# Side chains at an antibody interface with a halobacterial deaminase

The starting design was an antibody Fv, a pair of heavy-chain and light-chain variable domains, modelled against an enamine/imine deaminase from Halobacteria. It sat across an acidic surface of helices and neighboring loops.

Target sequence: MEPVTTDDAPSFTDLYSLPIGQGMIHGETLHAVQLAGDPETGEIVGDTMSEQTEQTLDNIEATLEAGGSSFDDVIKVTVYVTDLDSFDAFNDVYEQYVSEPYPVRCVVEVSNLAATAMVEVAVEAAV

Starting design: VH: EVQLVQSGAEVKKPGSSVKVSCKASGGTFRKYYISWVRQAPGQGLEWMGVIDLLRGITNYAQKFQGRVTITADESTSTAYMELSSLRSEDTAVYYCARRRHNRSESISWGQGTLVTVSS VL: NFMLTQPHSVSESPGKTVTISCTRSSGSITDYYVQWYQQRPGSAPTTVIYENNKRPSGVPDRFSGSIDSSSNSASLTISGLKTEDEADYYCQSFGSSLLAMVFGGGTKLTVL

Predicted starting complex, target first:
Amino acid sequence: MEPVTTDDAPSFTDLYSLPIGQGMIHGETLHAVQLAGDPETGEIVGDTMSEQTEQTLDNIEATLEAGGSSFDDVIKVTVYVTDLDSFDAFNDVYEQYVSEPYPVRCVVEVSNLAATAMVEVAVEAAV
Amino acid sequence: EVQLVQSGAEVKKPGSSVKVSCKASGGTFRKYYISWVRQAPGQGLEWMGVIDLLRGITNYAQKFQGRVTITADESTSTAYMELSSLRSEDTAVYYCARRRHNRSESISWGQGTLVTVSS
Amino acid sequence: NFMLTQPHSVSESPGKTVTISCTRSSGSITDYYVQWYQQRPGSAPTTVIYENNKRPSGVPDRFSGSIDSSSNSASLTISGLKTEDEADYYCQSFGSSLLAMVFGGGTKLTVL
Repeated sequence: MEPVTTDDAPSFTDLYSLPIGQGMIHGETLHAVQLAGDPETGEIVGDTMSEQTEQTLDNIEATLEAGGSSFDDVIKVTVYVTDLDSFDAFNDVYEQYVSEPYPVRCVVEVSNLAATAMVEVAVEAAV
Repeated sequence: EVQLVQSGAEVKKPGSSVKVSCKASGGTFRKYYISWVRQAPGQGLEWMGVIDLLRGITNYAQKFQGRVTITADESTSTAYMELSSLRSEDTAVYYCARRRHNRSESISWGQGTLVTVSS
Repeated sequence: NFMLTQPHSVSESPGKTVTISCTRSSGSITDYYVQWYQQRPGSAPTTVIYENNKRPSGVPDRFSGSIDSSSNSASLTISGLKTEDEADYYCQSFGSSLLAMVFGGGTKLTVL
């Protein structure tokens, strides 16, 4: 297994000594999970779904690039939100990052996410 | 302190093109959006388009699609807006506005560039 | 596709409080940040409120911004009104992925 790291996304290991990697390659697949954390501080950026989605997807994009991948190589997207009423705002931002053929996707509402996060996204991408 | 300094006023003939520059100081240039907004005499603010410098993406208002081109030069920290096929109704003050990716920051405005289109 | 609707004009006496509304026609006002700009005659716009309710450095604390989800609107409130506050005020928000700025029609504030 090969860890993927970048200064262009938050590293909770480096910032807070937490047991959380940025990305991991195993075989031909890159795995990445991000929230709207500031790359330098790890604090959540924005208090609207649109702003948090932008930061979250920028963090994922940086991690994908550091692993030699891109959103064009993403196969599967898992989206956790605290409020499905804001899904249209999420999707408006999300569609600027993906293109046909689209990754498979699921979106689920959860009761809570870390800190003030409104969204968290996990991706699996080909490398 | 953030400053956006635009190129000087221009007088143009119908059918020609104008290219307005917007030089940014302060912050890391590629971490911003640069929008272009115009204001015709006595009118409100009208968004023309944007360049997302972080992702290298442009987006234009439908009204200007095909006539406007927004570009940037990171080495000089300068964004450009070019409007072609000028008409008299393109007479306006053209502003650049800068917004930060991924960090709380106030939106900054350039001083404006008057473009007059007359025969 | 949405609009931000502002009153054409408002007026009030020095020392009083004025509120300028900005109503979003579709999509939720709470899903996107709202900015407020002041424009004096012959000058570029300047930001007086960003991210719904934050003031840039140098903007007096008598300027405040708020969001009302039930009316799908934002408001700029100016208390302790001064003659120098006489200007045009624009609200602005986003739609479709934070790329496009959408402006309200502007409100002329007269201080009588």

Numbering runs sequentially along each chain and follows no antibody scheme. The light-chain loops CDR-L1 and CDR-L3 covered the target from Asp47 to Glu54 and from Ser86 to Gln96. The heavy-chain loops reached target Asp38, Glu40, Glu54, Gln55, Gln96 and Tyr97.

Each candidate carried one mutation and was compared with the template, the best design up to that point. All structures and effects were computed, and none was measured in an experiment.

## Light-chain CDR-L3 against the helices

The first candidate had glycine in place of light-chain Ser97, which rested against target Gln96. The mutation was predicted to stabilize the complex greatly, and this candidate became the template. Glycine only grazed target Asp92, Val93 and Gln96, while light-chain Leu99 now settled against Gln96. Removing the side chain may have given the loop the room or flexibility to sit better.

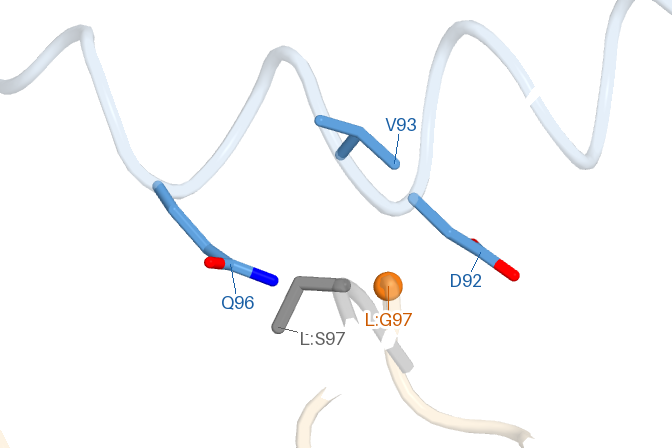
Glycine in place of light-chain Ser97 near target Asp92, Val93 and Gln96, with the old side chain in gray, the new residue in orange and target residues in blue. Here and below, any dashes link polar atoms that lie close in one sampled model; the text goes by what most predictions agree on, which may be fewer bonds.

Next came tyrosine in place of light-chain Leu98, which nestled against target Ser50, Glu51 and Glu54. A large destabilization was predicted, so leucine stayed. The variant could not be placed reliably on the target, leaving its contacts unknown. Possibly the ring was too bulky for the space leucine had filled.

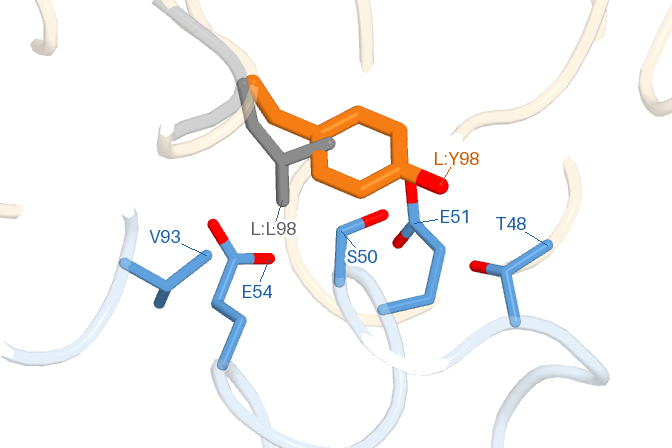
Tyrosine in place of light-chain Leu98, laid onto the template's pose beside target Ser50, Glu51 and Glu54.

## Light-chain CDR-L1

Light-chain Tyr32 lay against target Ser50 and Ala89 and hydrogen-bonded to Asp92. Threonine in its place was predicted to destabilize the complex severely and was not kept. It merely brushed target Thr48, Ser50 and Glu51, and light-chain Asp31 lost its packing against target Ser86, although heavy-chain Arg55 gained a hydrogen bond to target Gln96. Threonine was probably too short to span the gap as tyrosine had.

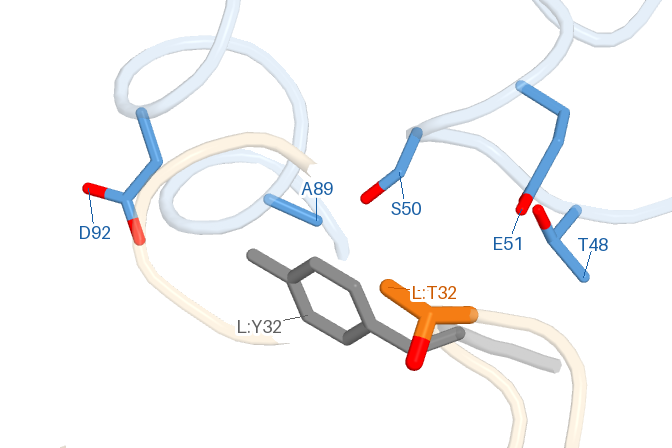
Threonine in place of light-chain Tyr32, with target Thr48, Ser50, Glu51, Ala89 and Asp92.

Another candidate put arginine in place of the same Tyr32, exchanging the ring beside target Ala89 and Asp92 for a long, positively charged side chain. This too was predicted to destabilize the complex greatly, and the template stood. No dependable pose emerged, but the result suggested that length and a complementary charge could not substitute for a flat, rigid ring.

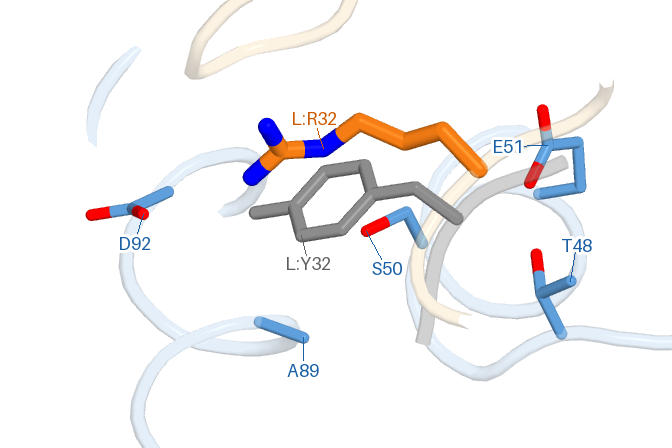
Arginine in place of light-chain Tyr32, with target Ser50, Ala89 and Asp92.

Phenylalanine in place of light-chain Tyr32 removed just the hydroxyl that bonded to target Asp92. The prediction was a less stable complex, though the loss was smaller than with threonine or arginine, and tyrosine was retained. The ring still lay against target Ser50 and Ala89, but the hydrogen bond was gone. Ring and hydroxyl therefore both appeared to contribute.

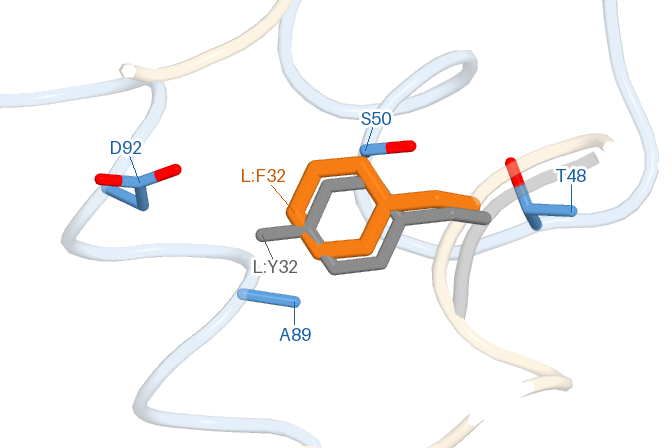
Phenylalanine in place of light-chain Tyr32, beside target Ser50, Ala89 and Asp92.

Nearby, light-chain Thr30 made only glancing contact with target Thr48. Arginine in its place was predicted to stabilize the complex, and it joined Gly97 in the template. The new side chain formed a salt bridge with target Asp83. Its reach and positive charge probably brought in an acidic group too distant for threonine.

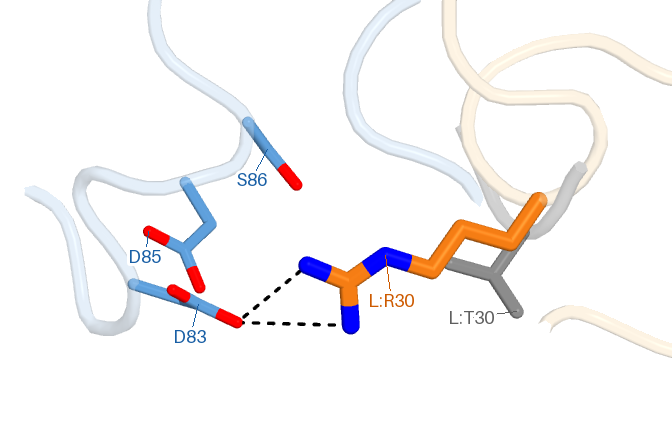
Arginine in place of light-chain Thr30, with target Asp83, Asp85 and Ser86.

## Both chains around target Glu51 and Glu54

Lysine in place of heavy-chain Arg99 changed the residue that formed a salt bridge with target Glu51. Predicted stability stayed about the same, and the template kept arginine. Lysine made the same bridge, suggesting that either positive group could serve here.

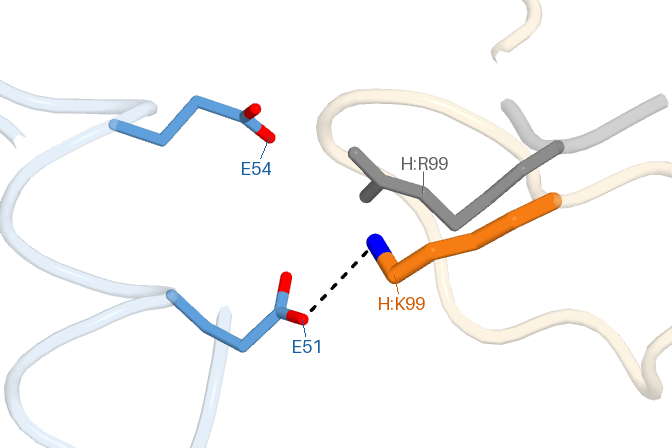
Lysine in place of heavy-chain Arg99, with target Glu51 and Glu54.

Heavy-chain Tyr33 hydrogen-bonded to target Glu54. Aspartate in its place had no clear effect on predicted stability and was not adopted. It set a negative charge near Glu54, and heavy-chain Asn102 lost its packing against target Gln55. However, heavy-chain His101 picked up a hydrogen bond to target Glu54, which may have offset those costs.

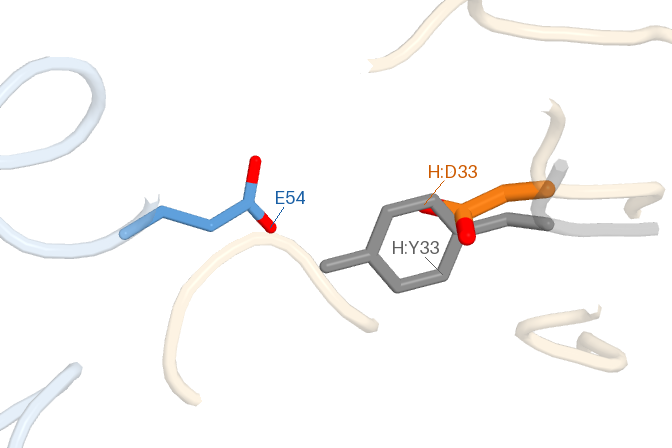
Aspartate in place of heavy-chain Tyr33, beside target Glu54.

Light-chain Tyr33 hydrogen-bonded to the backbone and side chain of target Asp47 and leaned on Asp47, Thr48 and Glu51. Aspartate in its place was predicted to destabilize the complex, so the template was unchanged. Of those partners, aspartate kept only target Glu51, which shared its negative charge. Light-chain Glu51 also came close to that target residue, and light-chain Leu98 lost its contact with it. Lost packing and hydrogen bonds, together with repulsion, were the likely causes.

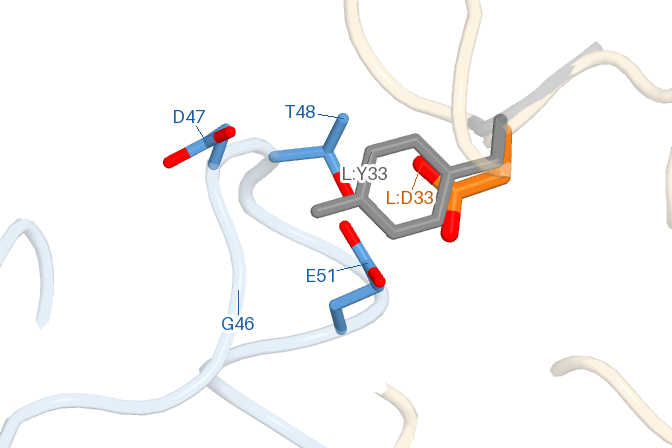
Aspartate in place of light-chain Tyr33, with target Gly46, Asp47, Thr48 and Glu51.

Alanine in place of light-chain Tyr32 left a methyl group where tyrosine had met target Ser50, Ala89 and Asp92. The complex was predicted to be far less stable, and the candidate was set aside. Its pose was too uncertain to interpret. Still, every replacement lacking an aromatic ring had fared worse than phenylalanine, which pointed to the ring as an anchor.

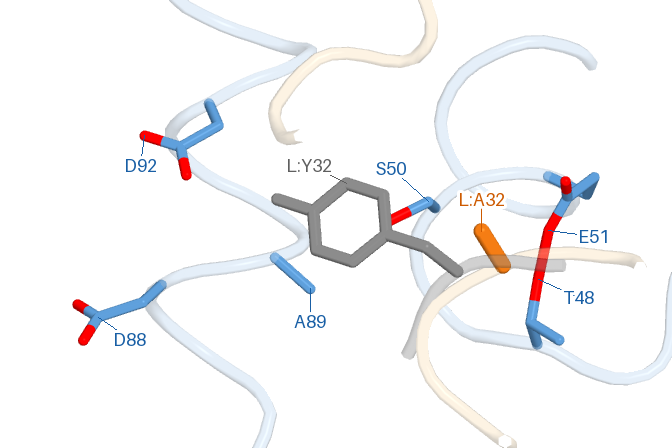
Alanine in place of light-chain Tyr32, with target Ser50, Asp88, Ala89 and Asp92.

## Heavy-chain loops near target Asp58

The next candidate had arginine in place of heavy-chain Leu54, which scarcely reached target Asp58. It was predicted to leave stability essentially unchanged, and leucine remained. Arginine pressed against target Asp58 and formed salt bridges with Asp58 and Glu61, so the contacts did not explain the lack of gain. In general, stripping water from charged groups and immobilizing a long side chain can cancel the benefit of pairing them.

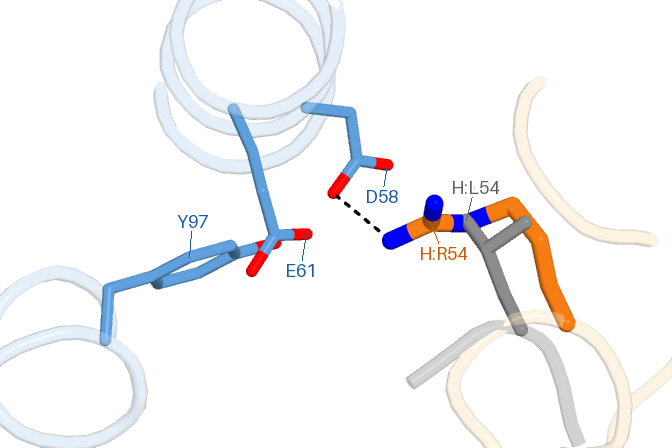
Arginine in place of heavy-chain Leu54, with target Asp58, Glu61 and Tyr97.

In the template, heavy-chain Asn102 lay against target Gln55 and hydrogen-bonded to Gln55 and Asp58. Valine in its place made little difference to predicted stability and was not carried forward. It rested against target Asp38 and Pro39 instead, perhaps trading polar contacts for packing of similar worth.

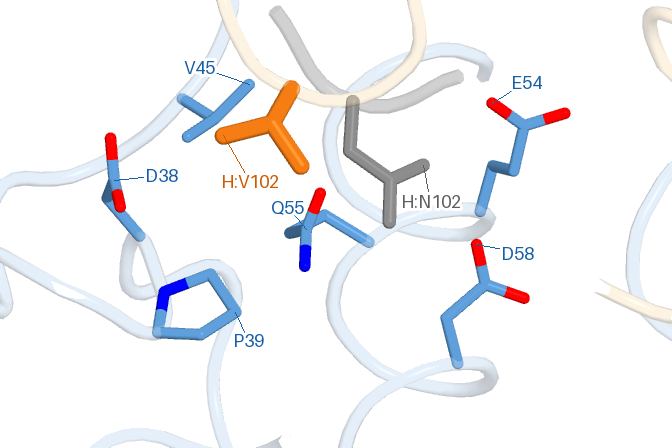
Valine in place of heavy-chain Asn102, with target Asp38, Pro39, Gln55 and Asp58.

Its neighbor, heavy-chain His101, only skimmed target Glu54 and Asp58. Arginine in place of His101 was predicted to stabilize the complex, and it entered the template alongside light-chain Arg30 and Gly97. It lay along target Glu54, formed a salt bridge with Asp58 and hydrogen-bonded to Tyr97. The gain plausibly came from using the whole side chain, with the stem supplying packing and the charged tip finding polar partners.

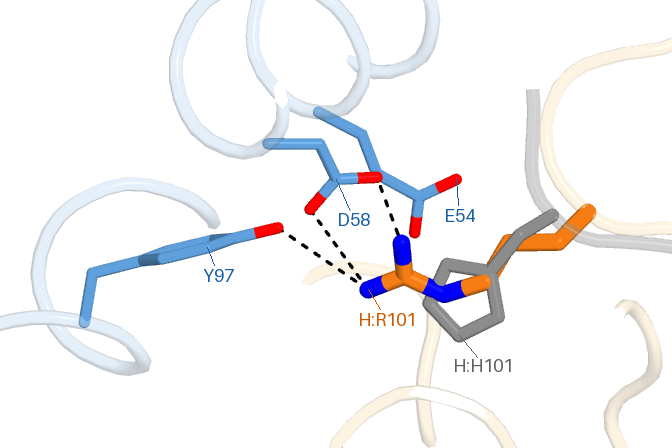
Arginine in place of heavy-chain His101, with target Glu54, Asp58 and Tyr97.

## Light-chain CDR-L3 beside target Asp92

By this stage, the backbone of light-chain Gly97 hydrogen-bonded to target Asp92. Aspartate in place of Gly97 was predicted to destabilize the complex sharply, so glycine stayed. The aspartate sat against target Asp92, and its backbone bonded to target Gln96. Light-chain Ser96 gained contacts with target Ser50, Ala89 and Asp92. Meanwhile, the salt bridges from heavy-chain Arg99 to target Glu51 and from light-chain Arg30 to target Asp83 disappeared, as did the bond between the backbones of light-chain Asp31 and target Ser50.

Since serine had also fared much worse than glycine, a side chain here probably disturbed how the antibody sat, and negative charge may have added to the problem.

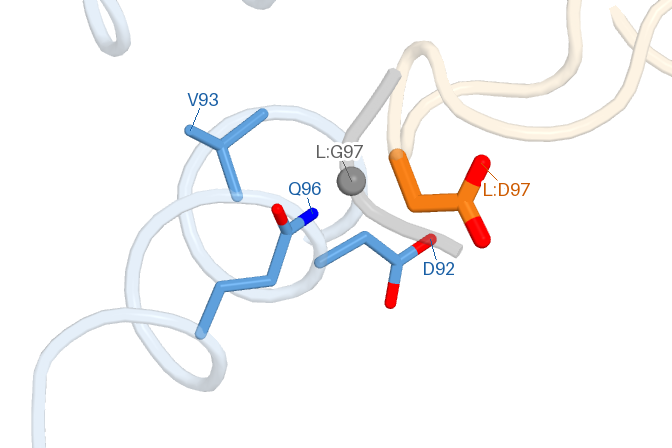
Aspartate in place of light-chain Gly97, with target Asp92, Val93 and Gln96.

Light-chain Ser96 had only faint contact with target Asp92 and Gln96. With arginine in its place, the complex was predicted to be about as stable as before, and serine was kept. Arginine engaged those residues no more closely. Apparently, being near an acidic residue was not enough to produce a useful charge pair.

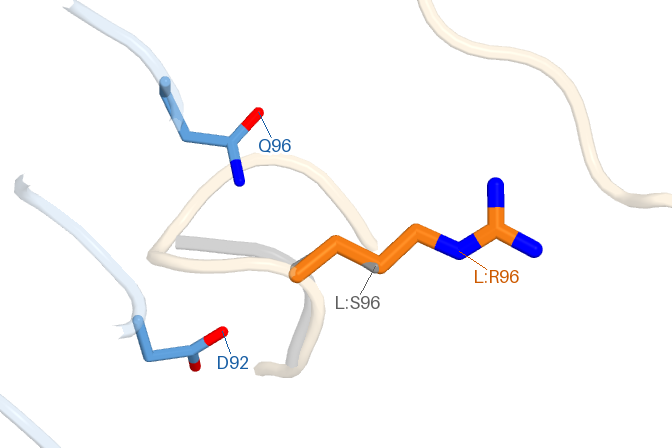
Arginine in place of light-chain Ser96, with target Asp92 and Gln96.

## Heavy-chain contacts from target Gln55 to Glu61

Serine in place of heavy-chain Asn102 shortened the side chain that hydrogen-bonded to target Gln55 and Asp58. It was predicted neither to stabilize nor to destabilize the complex appreciably, and the template held. Serine preserved only the bond to Gln55. Together with the valine result, this suggested that asparagine's particular contacts were dispensable.

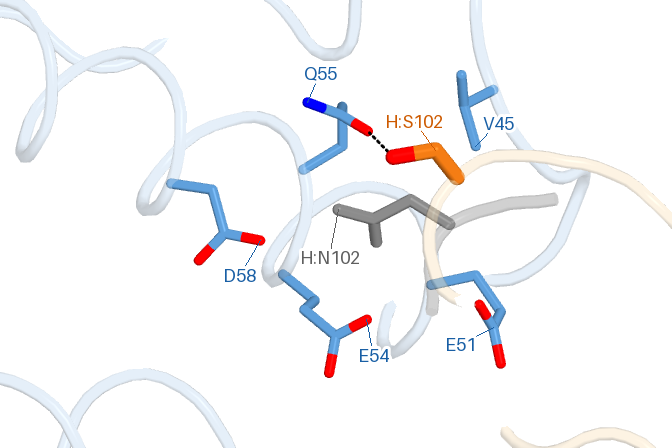
Serine in place of heavy-chain Asn102, with target Glu54, Gln55 and Asp58.

Heavy-chain Arg55 formed a salt bridge with target Glu61, hydrogen-bonded to the backbone of Gln96 and rested on Tyr97. Glutamine in its place was predicted to destabilize the complex and was not kept. It made only a hydrogen bond to target Glu61. Being shorter and neutral, it probably could not tie the neighboring target helices to the antibody as arginine had.

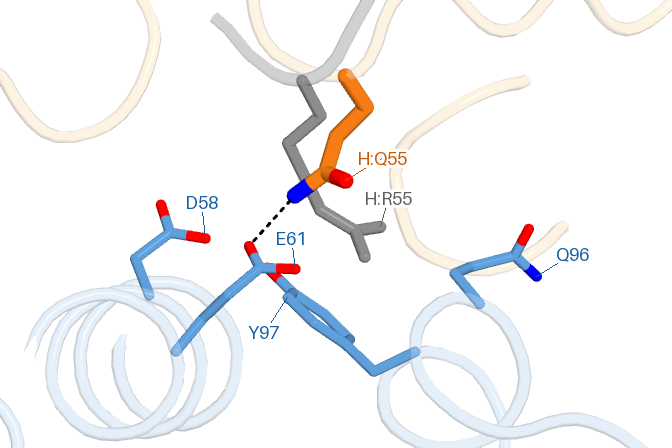
Glutamine in place of heavy-chain Arg55, with target Asp58, Glu61, Gln96 and Tyr97.

## The interface as a whole

The best-ranked design combined glycine in place of light-chain Ser97, arginine in place of light-chain Thr30 and arginine in place of heavy-chain His101. It was predicted to form a far more stable complex than the starting design, and its interface was modelled with confidence.

Final design: VH: EVQLVQSGAEVKKPGSSVKVSCKASGGTFRKYYISWVRQAPGQGLEWMGVIDLLRGITNYAQKFQGRVTITADESTSTAYMELSSLRSEDTAVYYCARRRRNRSESISWGQGTLVTVSS VL: NFMLTQPHSVSESPGKTVTISCTRSSGSIRDYYVQWYQQRPGSAPTTVIYENNKRPSGVPDRFSGSIDSSSNSASLTISGLKTEDEADYYCQSFGSGLLAMVFGGGTKLTVL

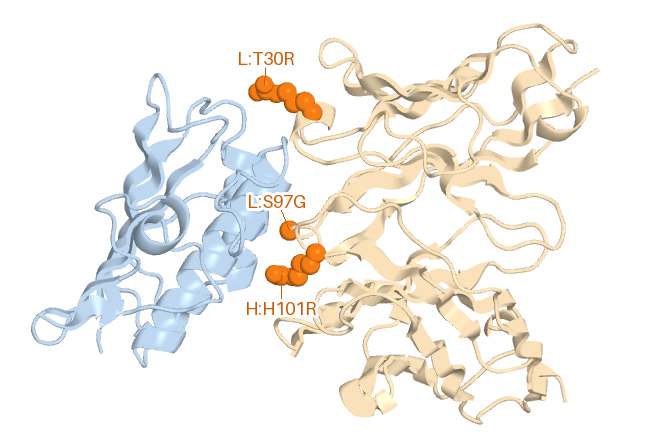
The whole final complex, with the target in pale blue, the antibody in pale orange and side chains that differ from the start as orange spheres.

On the light-chain side, the predictions favored a close fit around target Asp47 to Glu54 and Ala89 to Gln96. That meant tyrosine at position 32 for both ring and hydroxyl, tyrosine at 33 against target Asp47, leucine at 98 and glycine at 97.

They also favored positive side chains that could reach specific acidic partners: light-chain Arg30 with target Asp83, heavy-chain Arg101 with target Asp58 and heavy-chain Arg55 with target Glu61. Heavy-chain position 99 accepted arginine or lysine, and heavy-chain positions 33 and 102 tolerated the replacements tried. Positive charge did not help everywhere, as arginine at heavy-chain 54 or light-chain 96 brought no clear predicted gain.

The changes to avoid, according to these predictions, were replacing light-chain Tyr32, especially with a nonaromatic residue, putting a bulky ring at light-chain 98, adding a side chain at light-chain 97, placing an acid at light-chain 33 and giving up the reach and charge of heavy-chain Arg55.